Interviewer: The target is Replication factor A protein 3 from Agaricomycetidae, possibly just one domain of it: MVEISSPRVNSARLAAFVGRTVRVPCKVLKFQGSSAIVEACDGGNIEVRLSPSNELTATYVEIIGQVLGDATIKFLGAVSLDSDKELDMKLVNDVVELTFDPRFKKMFPQ

The starting binder is a nanobody, numbered sequentially along its chain: EVQLVESGGGLVQAGGSLRLSCVASGIRVSRYILAWYRQPPGNERDWVATIFRENTAEADSVKGRFTVSRDNAKNTLYLQMNSLEPEDTATYYCWDDNRQIWGQGTLVTVSS

Predicted starting complex, target first:
């Protein structure tokens, strides 16, 4: 079993993690050259740079990526979040923001 | 207990090459996000390269010159450094992102 413990972030928080690995729950919007454009759970767009062998076939994914800039990540991996029901991204974003609340700092190591 | 031990640093002339190794114990390098960082003298630690499964990422400053790789049988992470420049002088650290653990570091000095 593979453990991934990188912090979950939305688009607004990405800039604080430049040079770190993060997990980003998002919806794949389109492909543009060698990148995917995704919508993070807070509604912001992120460019996900891909290698030619990388493939994103799910609509809702959690991207594991290396943060290159305030709206750009390099793809390292993905976990599909697709199901029979459309994912409630507002709820997902509320959970992401909870993990950064100072009152819950002990429960969510960064 | 997880341990990361770097080796392969040393003094090298500008334009030269070095290969750094990071031998892991207590984890399997094939299963985790692993990275190289470097700390130039008097500066903060900077990201260099990351590997997870078949995917890698490299900082723009080292792109095309440095290659991160691993050997699963030897449980070892590598950083191949080519076309070294004096600005690459730093202590290089191996990083396990899952456990948030650093190695002890290996010093690379690039003379002009």
């Amino acid at each position: 079993m593979v453990e991934i413990s990188s912090p979950r972030v939305n688009s607004a928080r990405l800039a604080a993690f430049v040079g770190r690995t993060v997990r980003v729950p998002c919806k794949v919007l389109k492909f543009q050259g060698s990148s995917a454009i995704v919508e993070a759970c807070d509604g912001g767009n992120i460019e996900v740079r891909l290698s030619p062998s990388n493939e994103l076939t799910a609509t809702y994914v959690e991207i594991i990526g290396q943060v290159l800039g305030d709206a750009t990540i390099k793809f390292l991996g993905a976990v599909s979040l697709d199901s029979d029901k459309e994912l409630d991204m507002k709820l997902v974003n509320d959970v992401v923001e909870l993990t950064f609340d100072p009152r819950f700092k002990k429960m969510f190591p960064q | 207990e997880v341990q990361l031990v770097e080796s392969g640093g040393g003094l090298v002339q500008a334009g030269g090459s070095l290969r750094l190794s990071c031998v892991a114990s207590g984890i399997r390098v094939s299963r985790y996000i692993l990275a190289w960082y470097r700390q130039p003298p008097g500066n903060e630690r900077d990201w260099v390269a990351t590997i997870f499964r078949e995917n890698t990422a490299e900082a723009d400053s080292v792109k095309g010159r440095f290659t991160v790789s691993r050997d699963n049988a030897k449980n070892t992470l590598y950083l191949q450094m080519n076309s070294l420049e004096p600005e690459d002088t730093a202590t290089y650290y191996c990083w396990d992102d899952n456990r948030q653990i650093w190695g002890q570091g290996t010093l690379v000095t690039v003379s002009s």

Where do they meet?

Designer: At the target's N-terminal segment, Met1 to Ser6, and a neighbouring strand surface that includes Gly19, Thr21, Gln66 and Lys74 to Gly77. The binder's CDR3 meets the former, while CDR2 and framework residues Tyr37 and Trp47 cover the strands. All structures here are computed, not measured, and each swap's effect is inferred from how a prediction model scores the interface.

Interviewer: What happens when the binder takes Arg31Met, Arg53Leu and Asn55Val?

Designer: That is predicted to weaken binding greatly. Both CDR arginines make little contact, but Asn55, in CDR2, hydrogen-bonds to target Asn54 and the Leu76 backbone. Valine's side chain cannot, which may explain why no reliable pose emerges.

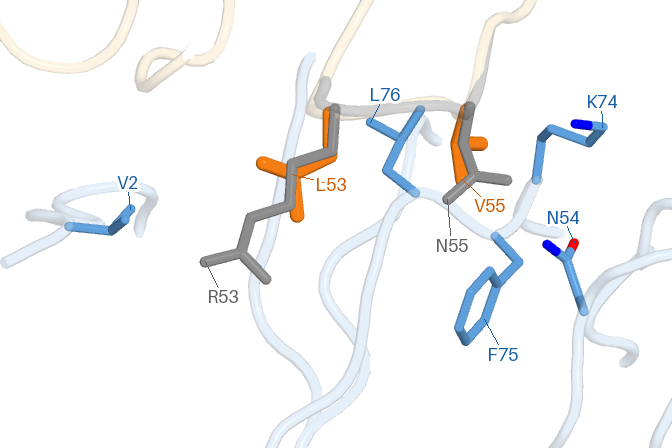
Asn55Val and Arg53Leu overlaid on the earlier pose near target Asn54 and Leu76, with old side chains gray, new ones orange and target residues blue. Dashes in these pictures mark polar contacts in a single prediction; some don't hold up in repeat predictions, and the text doesn't count them.

Interviewer: And Tyr32Val, Thr50Gln and Asn55Val?

Designer: Far inferior by the score, with no dependable placement. Tyr32, in CDR1, only grazes target Glu3. Besides losing Asn55, this step lengthens CDR2's Thr50, perhaps spoiling its hydrogen bond to target Gln66.

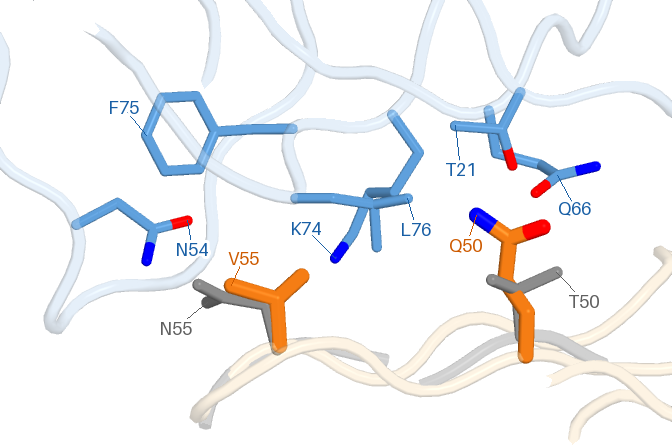
Asn55Val and Thr50Gln on the earlier pose, near target Asn54 and Gln66.

Interviewer: What about Tyr32Trp, Phe52Arg and Ala57Val?

Designer: Predicted binding diminishes sharply, leaving the pose uncertain. In CDR2, Phe52 rests against target Val2, Ile4 and Leu76, a greasy patch that probably suits a charge poorly. Valine may also crowd the spot where Ala57 meets target Gln66 and Lys74.

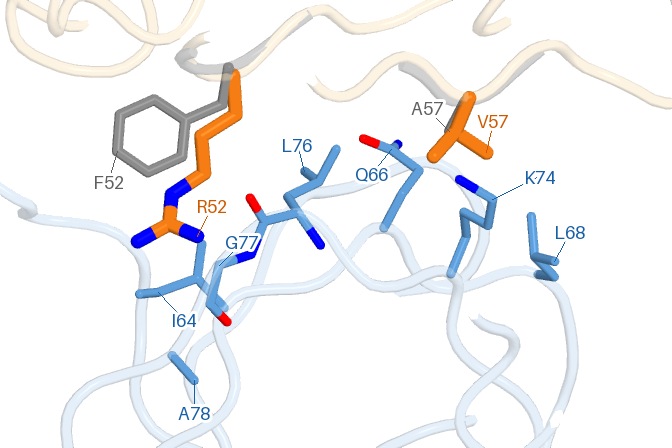
Phe52Arg and Ala57Val on the earlier pose, near target Gln66, Lys74 and Leu76.

Interviewer: How do Tyr32Glu, Thr56Pro and Arg99His fare?

Designer: They are much inferior by the score and yield no trustworthy complex. The backbone of CDR2's Thr56 hydrogen-bonds to target Lys74, and proline, rigid and lacking an amide hydrogen, could disturb that. CDR3 also gives up Arg99, which forms a salt bridge with target Glu3.

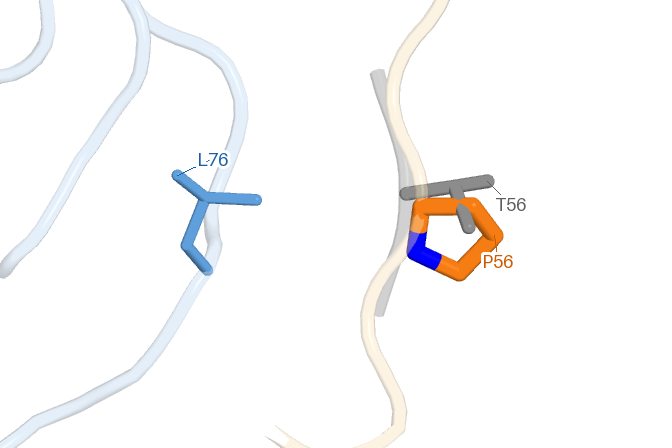
Thr56Pro on the earlier pose, beside target Leu76.

Interviewer: Suppose we take Ile33Leu, Asp97Tyr and Gln100Met.

Designer: A large weakening of binding is predicted, without a settled pose. CDR1's Ile33 nestles against target Ile4 and Thr21, and CDR3's Asp97 hydrogen-bonds to target Ser6. A reshaped side chain or a bulky ring might upset either contact, while Gln100 is peripheral.

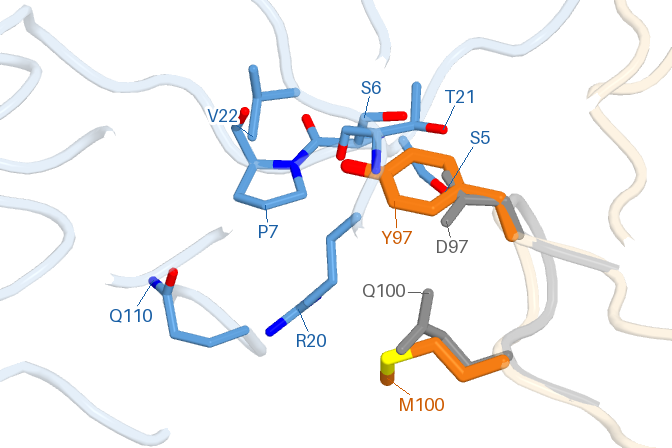
Asp97Tyr and Gln100Met on the earlier pose, near target Ser6, Arg20 and Gln110.

Interviewer: What of Tyr32Gln, Arg53Gln and Arg99Asn?

Designer: This is superior by the score and becomes the best design so far, so all three carry forward. The contacts don't explain why: Gln32, Gln53 and Asn99 merely brush target Val2, Leu76 and Ser5, respectively. Arg99's salt bridge to target Glu3 is gone, so it appears dispensable.

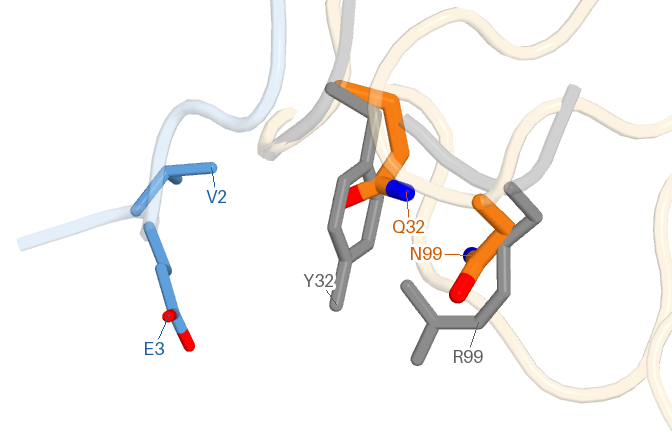
Tyr32Gln and Arg99Asn near target Val2 and Glu3.

Interviewer: From there, Ile33Leu, Asn55Phe and Asn98His?

Designer: These are predicted to diminish binding markedly, and no clear pose remains. Phenylalanine cannot reproduce Asn55's side-chain hydrogen bonds. Ile33's fit may change too, as may the bond from CDR3's Asn98 to the backbone of target Glu3.

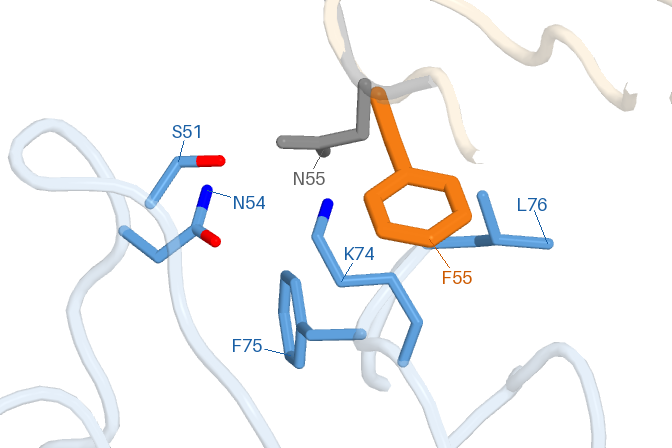
Asn55Phe on the earlier pose, near target Asn54, Phe75 and Leu76.

Interviewer: How about Asn55Asp, Asp97Leu and Asn99Pro?

Designer: The score rates that far inferior, with the placement unresolved. Aspartate keeps asparagine's shape but cannot donate a hydrogen bond, which the target's Leu76 backbone may need. Leucine also removes the group that bonds to target Ser6, and proline may constrain CDR3.

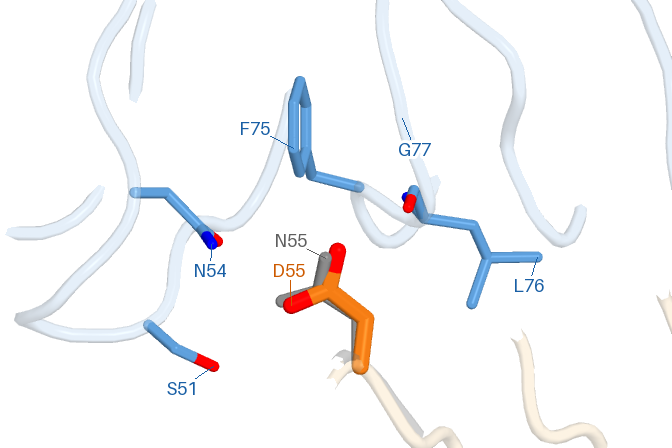
Asn55Asp on the earlier pose, near target Asn54 and Leu76.

Interviewer: And Thr50Gln, Asn55Phe and Ala57Met?

Designer: Binding is predicted to weaken severely, and the docking is uncertain. All three enlarge CDR2 residues that touch the target around Gln66, Lys74 and Leu76. Crowding and lost hydrogen bonds are both plausible causes.

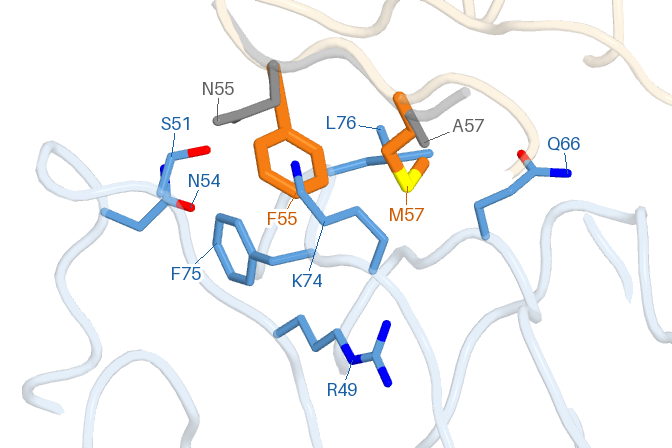
Asn55Phe and Ala57Met on the earlier pose, near target Asn54, Gln66 and Lys74.

Interviewer: What comes of Gln32Tyr, Asn55Phe and Asn98Leu?

Designer: A much inferior design by the score, lacking a credible pose. Position 32, which makes little contact, returns to its starting residue. The other swaps remove amides that hydrogen-bond to target Asn54, Leu76 and Glu3, making them likelier causes.

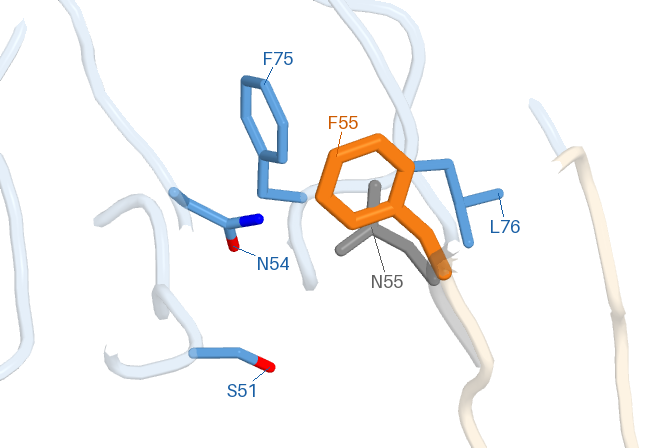
Asn55Phe on the earlier pose, beside target Ser51, Asn54 and Leu76.

Interviewer: Consider Arg31Met, Gln53Ile and Asn55Val.

Designer: Predicted binding diminishes steeply, with no firm placement. Arg31 lies against target Val2 in the best design so far, and Gln53 skims target Leu76. Greasier side chains might suit those neighbours, but apparently cannot offset losing Asn55's hydrogen bonds.

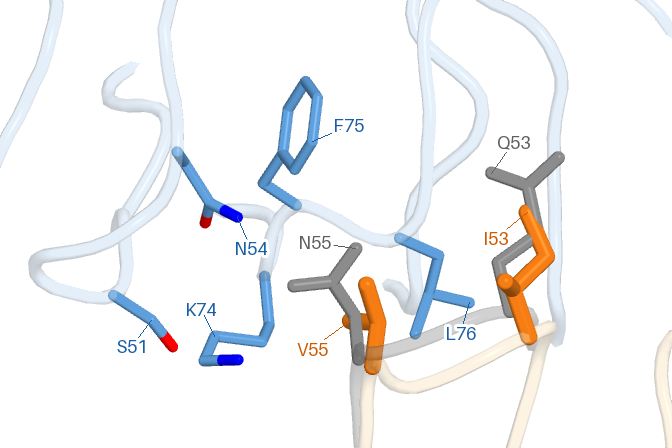
Asn55Val and Gln53Ile on the earlier pose, near target Asn54 and Leu76.

Interviewer: What about Arg28Asp, Phe52Met and Asn98Tyr?

Designer: They are predicted to strengthen binding, and all three carry forward into the new best design so far. Where Phe52 touched target Ile4 and Leu76, flexible Met52 reaches Val2, Ile64, Leu76 and Gly77, perhaps fitting that hydrophobic patch more closely. Tyr98 gives up asparagine's bond to target Glu3 but lies along Glu3, Ile4 and Ser5, keeping the backbone bond to Ser5.

Position 28 makes no lasting contact either way. Elsewhere in CDR1, Arg31 gains hydrogen bonds to the backbones of target Met1 and Glu3, and Gln32 also bonds to Glu3. No single swap can take the credit.

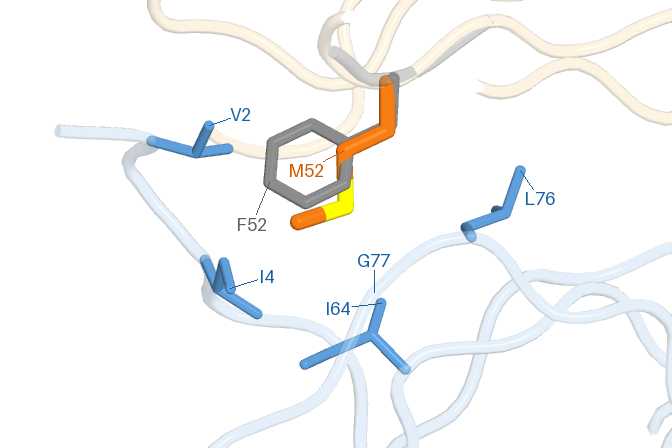
Phe52Met among target Val2, Ile4, Ile64, Leu76 and Gly77.

Interviewer: Then Met52Phe, Thr56Pro and Tyr98Asn?

Designer: That is far inferior by the score, and the pose becomes unreliable. The reversions undo the broader packing of Met52 and Tyr98, though both older residues worked in earlier designs. That casts suspicion on proline, which again may disturb the backbone bond to target Lys74.

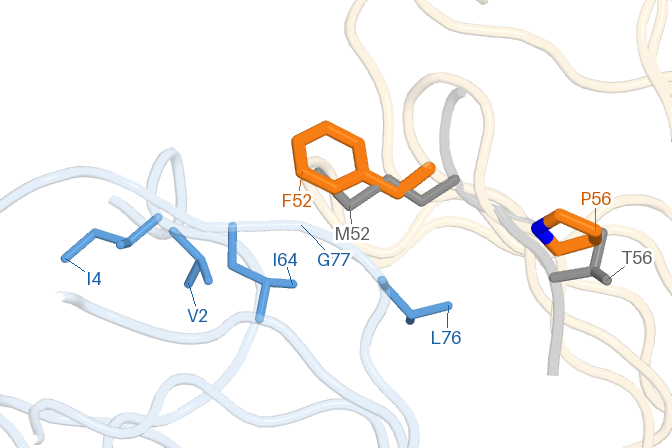
Met52Phe and Thr56Pro near target Val2, Ile64 and Leu76.

Interviewer: How do Arg31Ser, Thr56Ser and Ala57Ser do?

Designer: They are predicted to diminish binding greatly, with no convincing pose. Arg31 now forms a salt bridge with target Glu3, which short, neutral serine cannot replace. The CDR2 swaps are milder, though they may alter the fit against target Gln66 and Lys74.

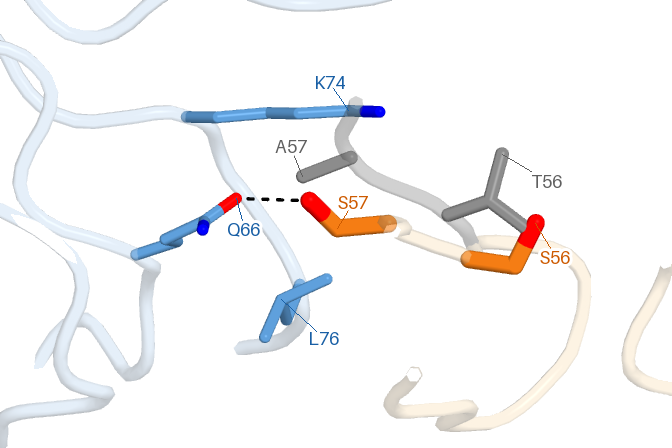
Ala57Ser and Thr56Ser near target Gln66, Lys74 and Leu76.

Interviewer: And Arg31Lys, Gln53Glu and Asn55Gly?

Designer: By the score, much inferior, with the binder's position in doubt. Lysine keeps the charge but may not match arginine's bonding to target Met1 and Glu3. Glutamate adds a charge where Gln53 touches target Val2, and glycine removes Asn55's side chain altogether.

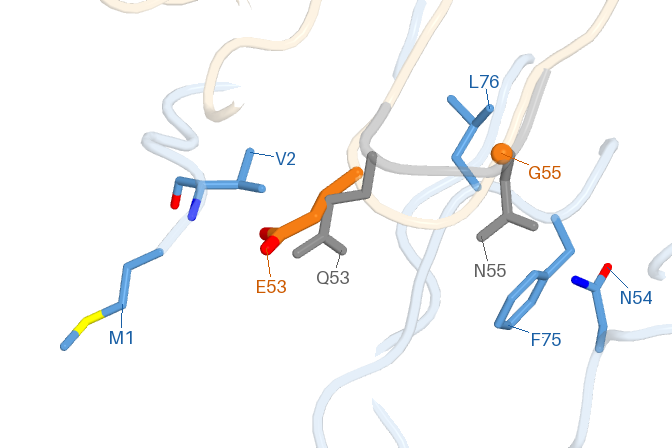
Asn55Gly and Gln53Glu on the earlier pose, near target Val2, Asn54 and Leu76.

Interviewer: What happens with Thr56Asp, Ala57Leu and Tyr98Asp?

Designer: Substantially weaker binding is predicted, and no pose is assured. Leucine may be too large for Ala57's place against target Gln66 and Lys74. Asp98 trades the ring's packing for a negative charge near target Glu3, possibly repelling it.

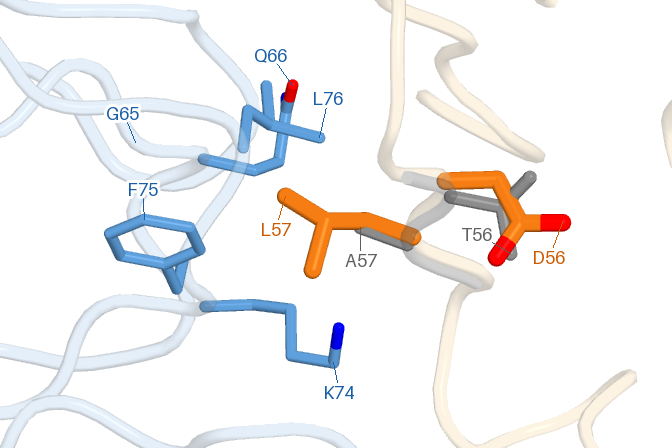
Ala57Leu and Thr56Asp on the earlier pose, near target Gln66 and Lys74.

Interviewer: Take Arg31Asn, Gln32Tyr and Asn55Val.

Designer: The result is far inferior by the score, without a well-defined complex. Arg31 and Gln32 both hold target Glu3, while Asn55 holds target Asn54 and Leu76. Polar contacts in both loops are probably lost together.

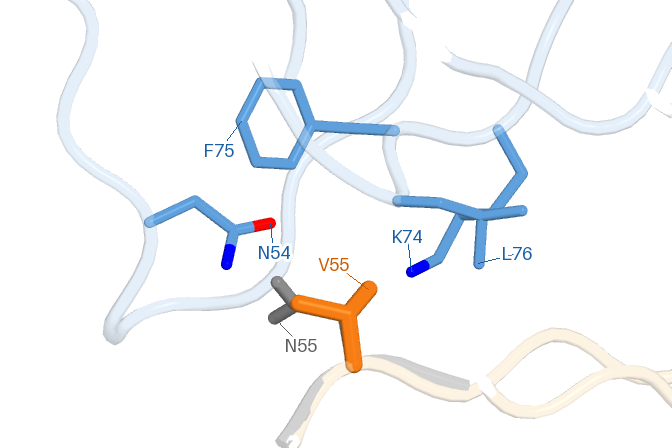
Asn55Val on the earlier pose, near target Asn54, Lys74 and Leu76.

Interviewer: What of Arg31Phe, Asn55Arg and Asp97Glu?

Designer: These are predicted to weaken binding heavily, leaving the docking unclear. Phenylalanine cannot form the salt bridge to target Glu3. Arginine and glutamate remain polar, but their extra length may misplace the bonds to target Asn54, Leu76 and Ser6.

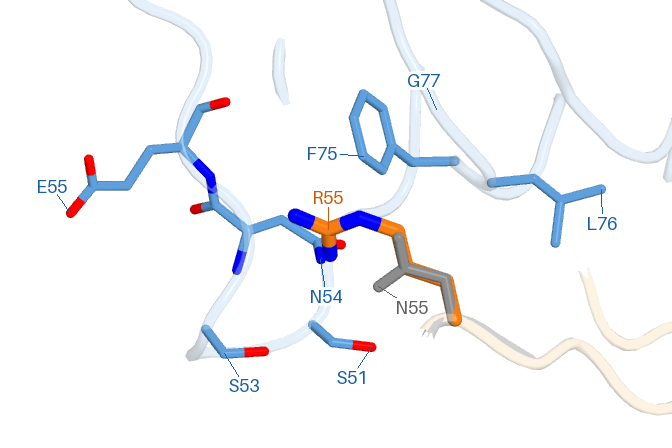
Asn55Arg on the earlier pose, near target Ser53, Asn54 and Leu76.

Interviewer: And Ile33Val, Thr50Ser and Asp97Ala?

Designer: Much inferior by the score, again with no reliable pose. Each trims a contacting side chain. Alanine cannot replace Asp97's bond to target Ser6, while valine and serine may fit more loosely against target Thr21 and Gln66.

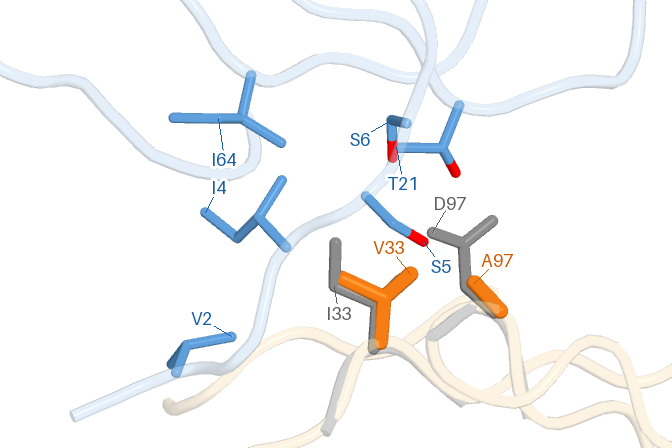
Ile33Val and Asp97Ala on the earlier pose, near target Ser6 and Thr21.

Interviewer: Which design is best overall?

Designer: The one combining Arg28Asp, Tyr32Gln, Phe52Met, Arg53Gln, Asn98Tyr and Arg99Asn. It is far superior to the start by the score, and its interface is predicted with confidence: EVQLVESGGGLVQAGGSLRLSCVASGIDVSRQILAWYRQPPGNERDWVATIMQENTAEADSVKGRFTVSRDNAKNTLYLQMNSLEPEDTATYYCWDDYNQIWGQGTLVTVSS

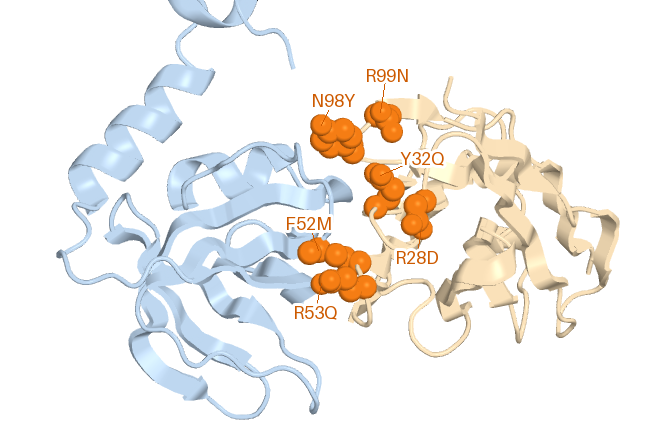
The whole final complex, with the target pale blue, the binder pale orange and side chains that differ from the start as orange spheres.

Interviewer: So what does this target want from a binder?

Designer: Along the target's N-terminal segment, the predictions favor Arg31 and Gln32 as polar partners for Glu3, an aromatic ring at binder position 98, and a short hydrogen-bonding residue, Asp97, facing Ser6. The hydrophobic patch around target Val2, Ile64 and Leu76 suits a flexible nonpolar side chain such as Met52.

On the strands, they favor keeping the binder's compact Thr50, Asn55 and Ala57, the Thr56 backbone bond, and the contacts from Ile33, Tyr37 and Trp47. Avoid replacing Asn55, enlarging Ala57, altering Asp97, or placing proline at 56 or a charge at 52. Because the swaps always come in groups, these are inferences from shared patterns, and real binding remains unknown.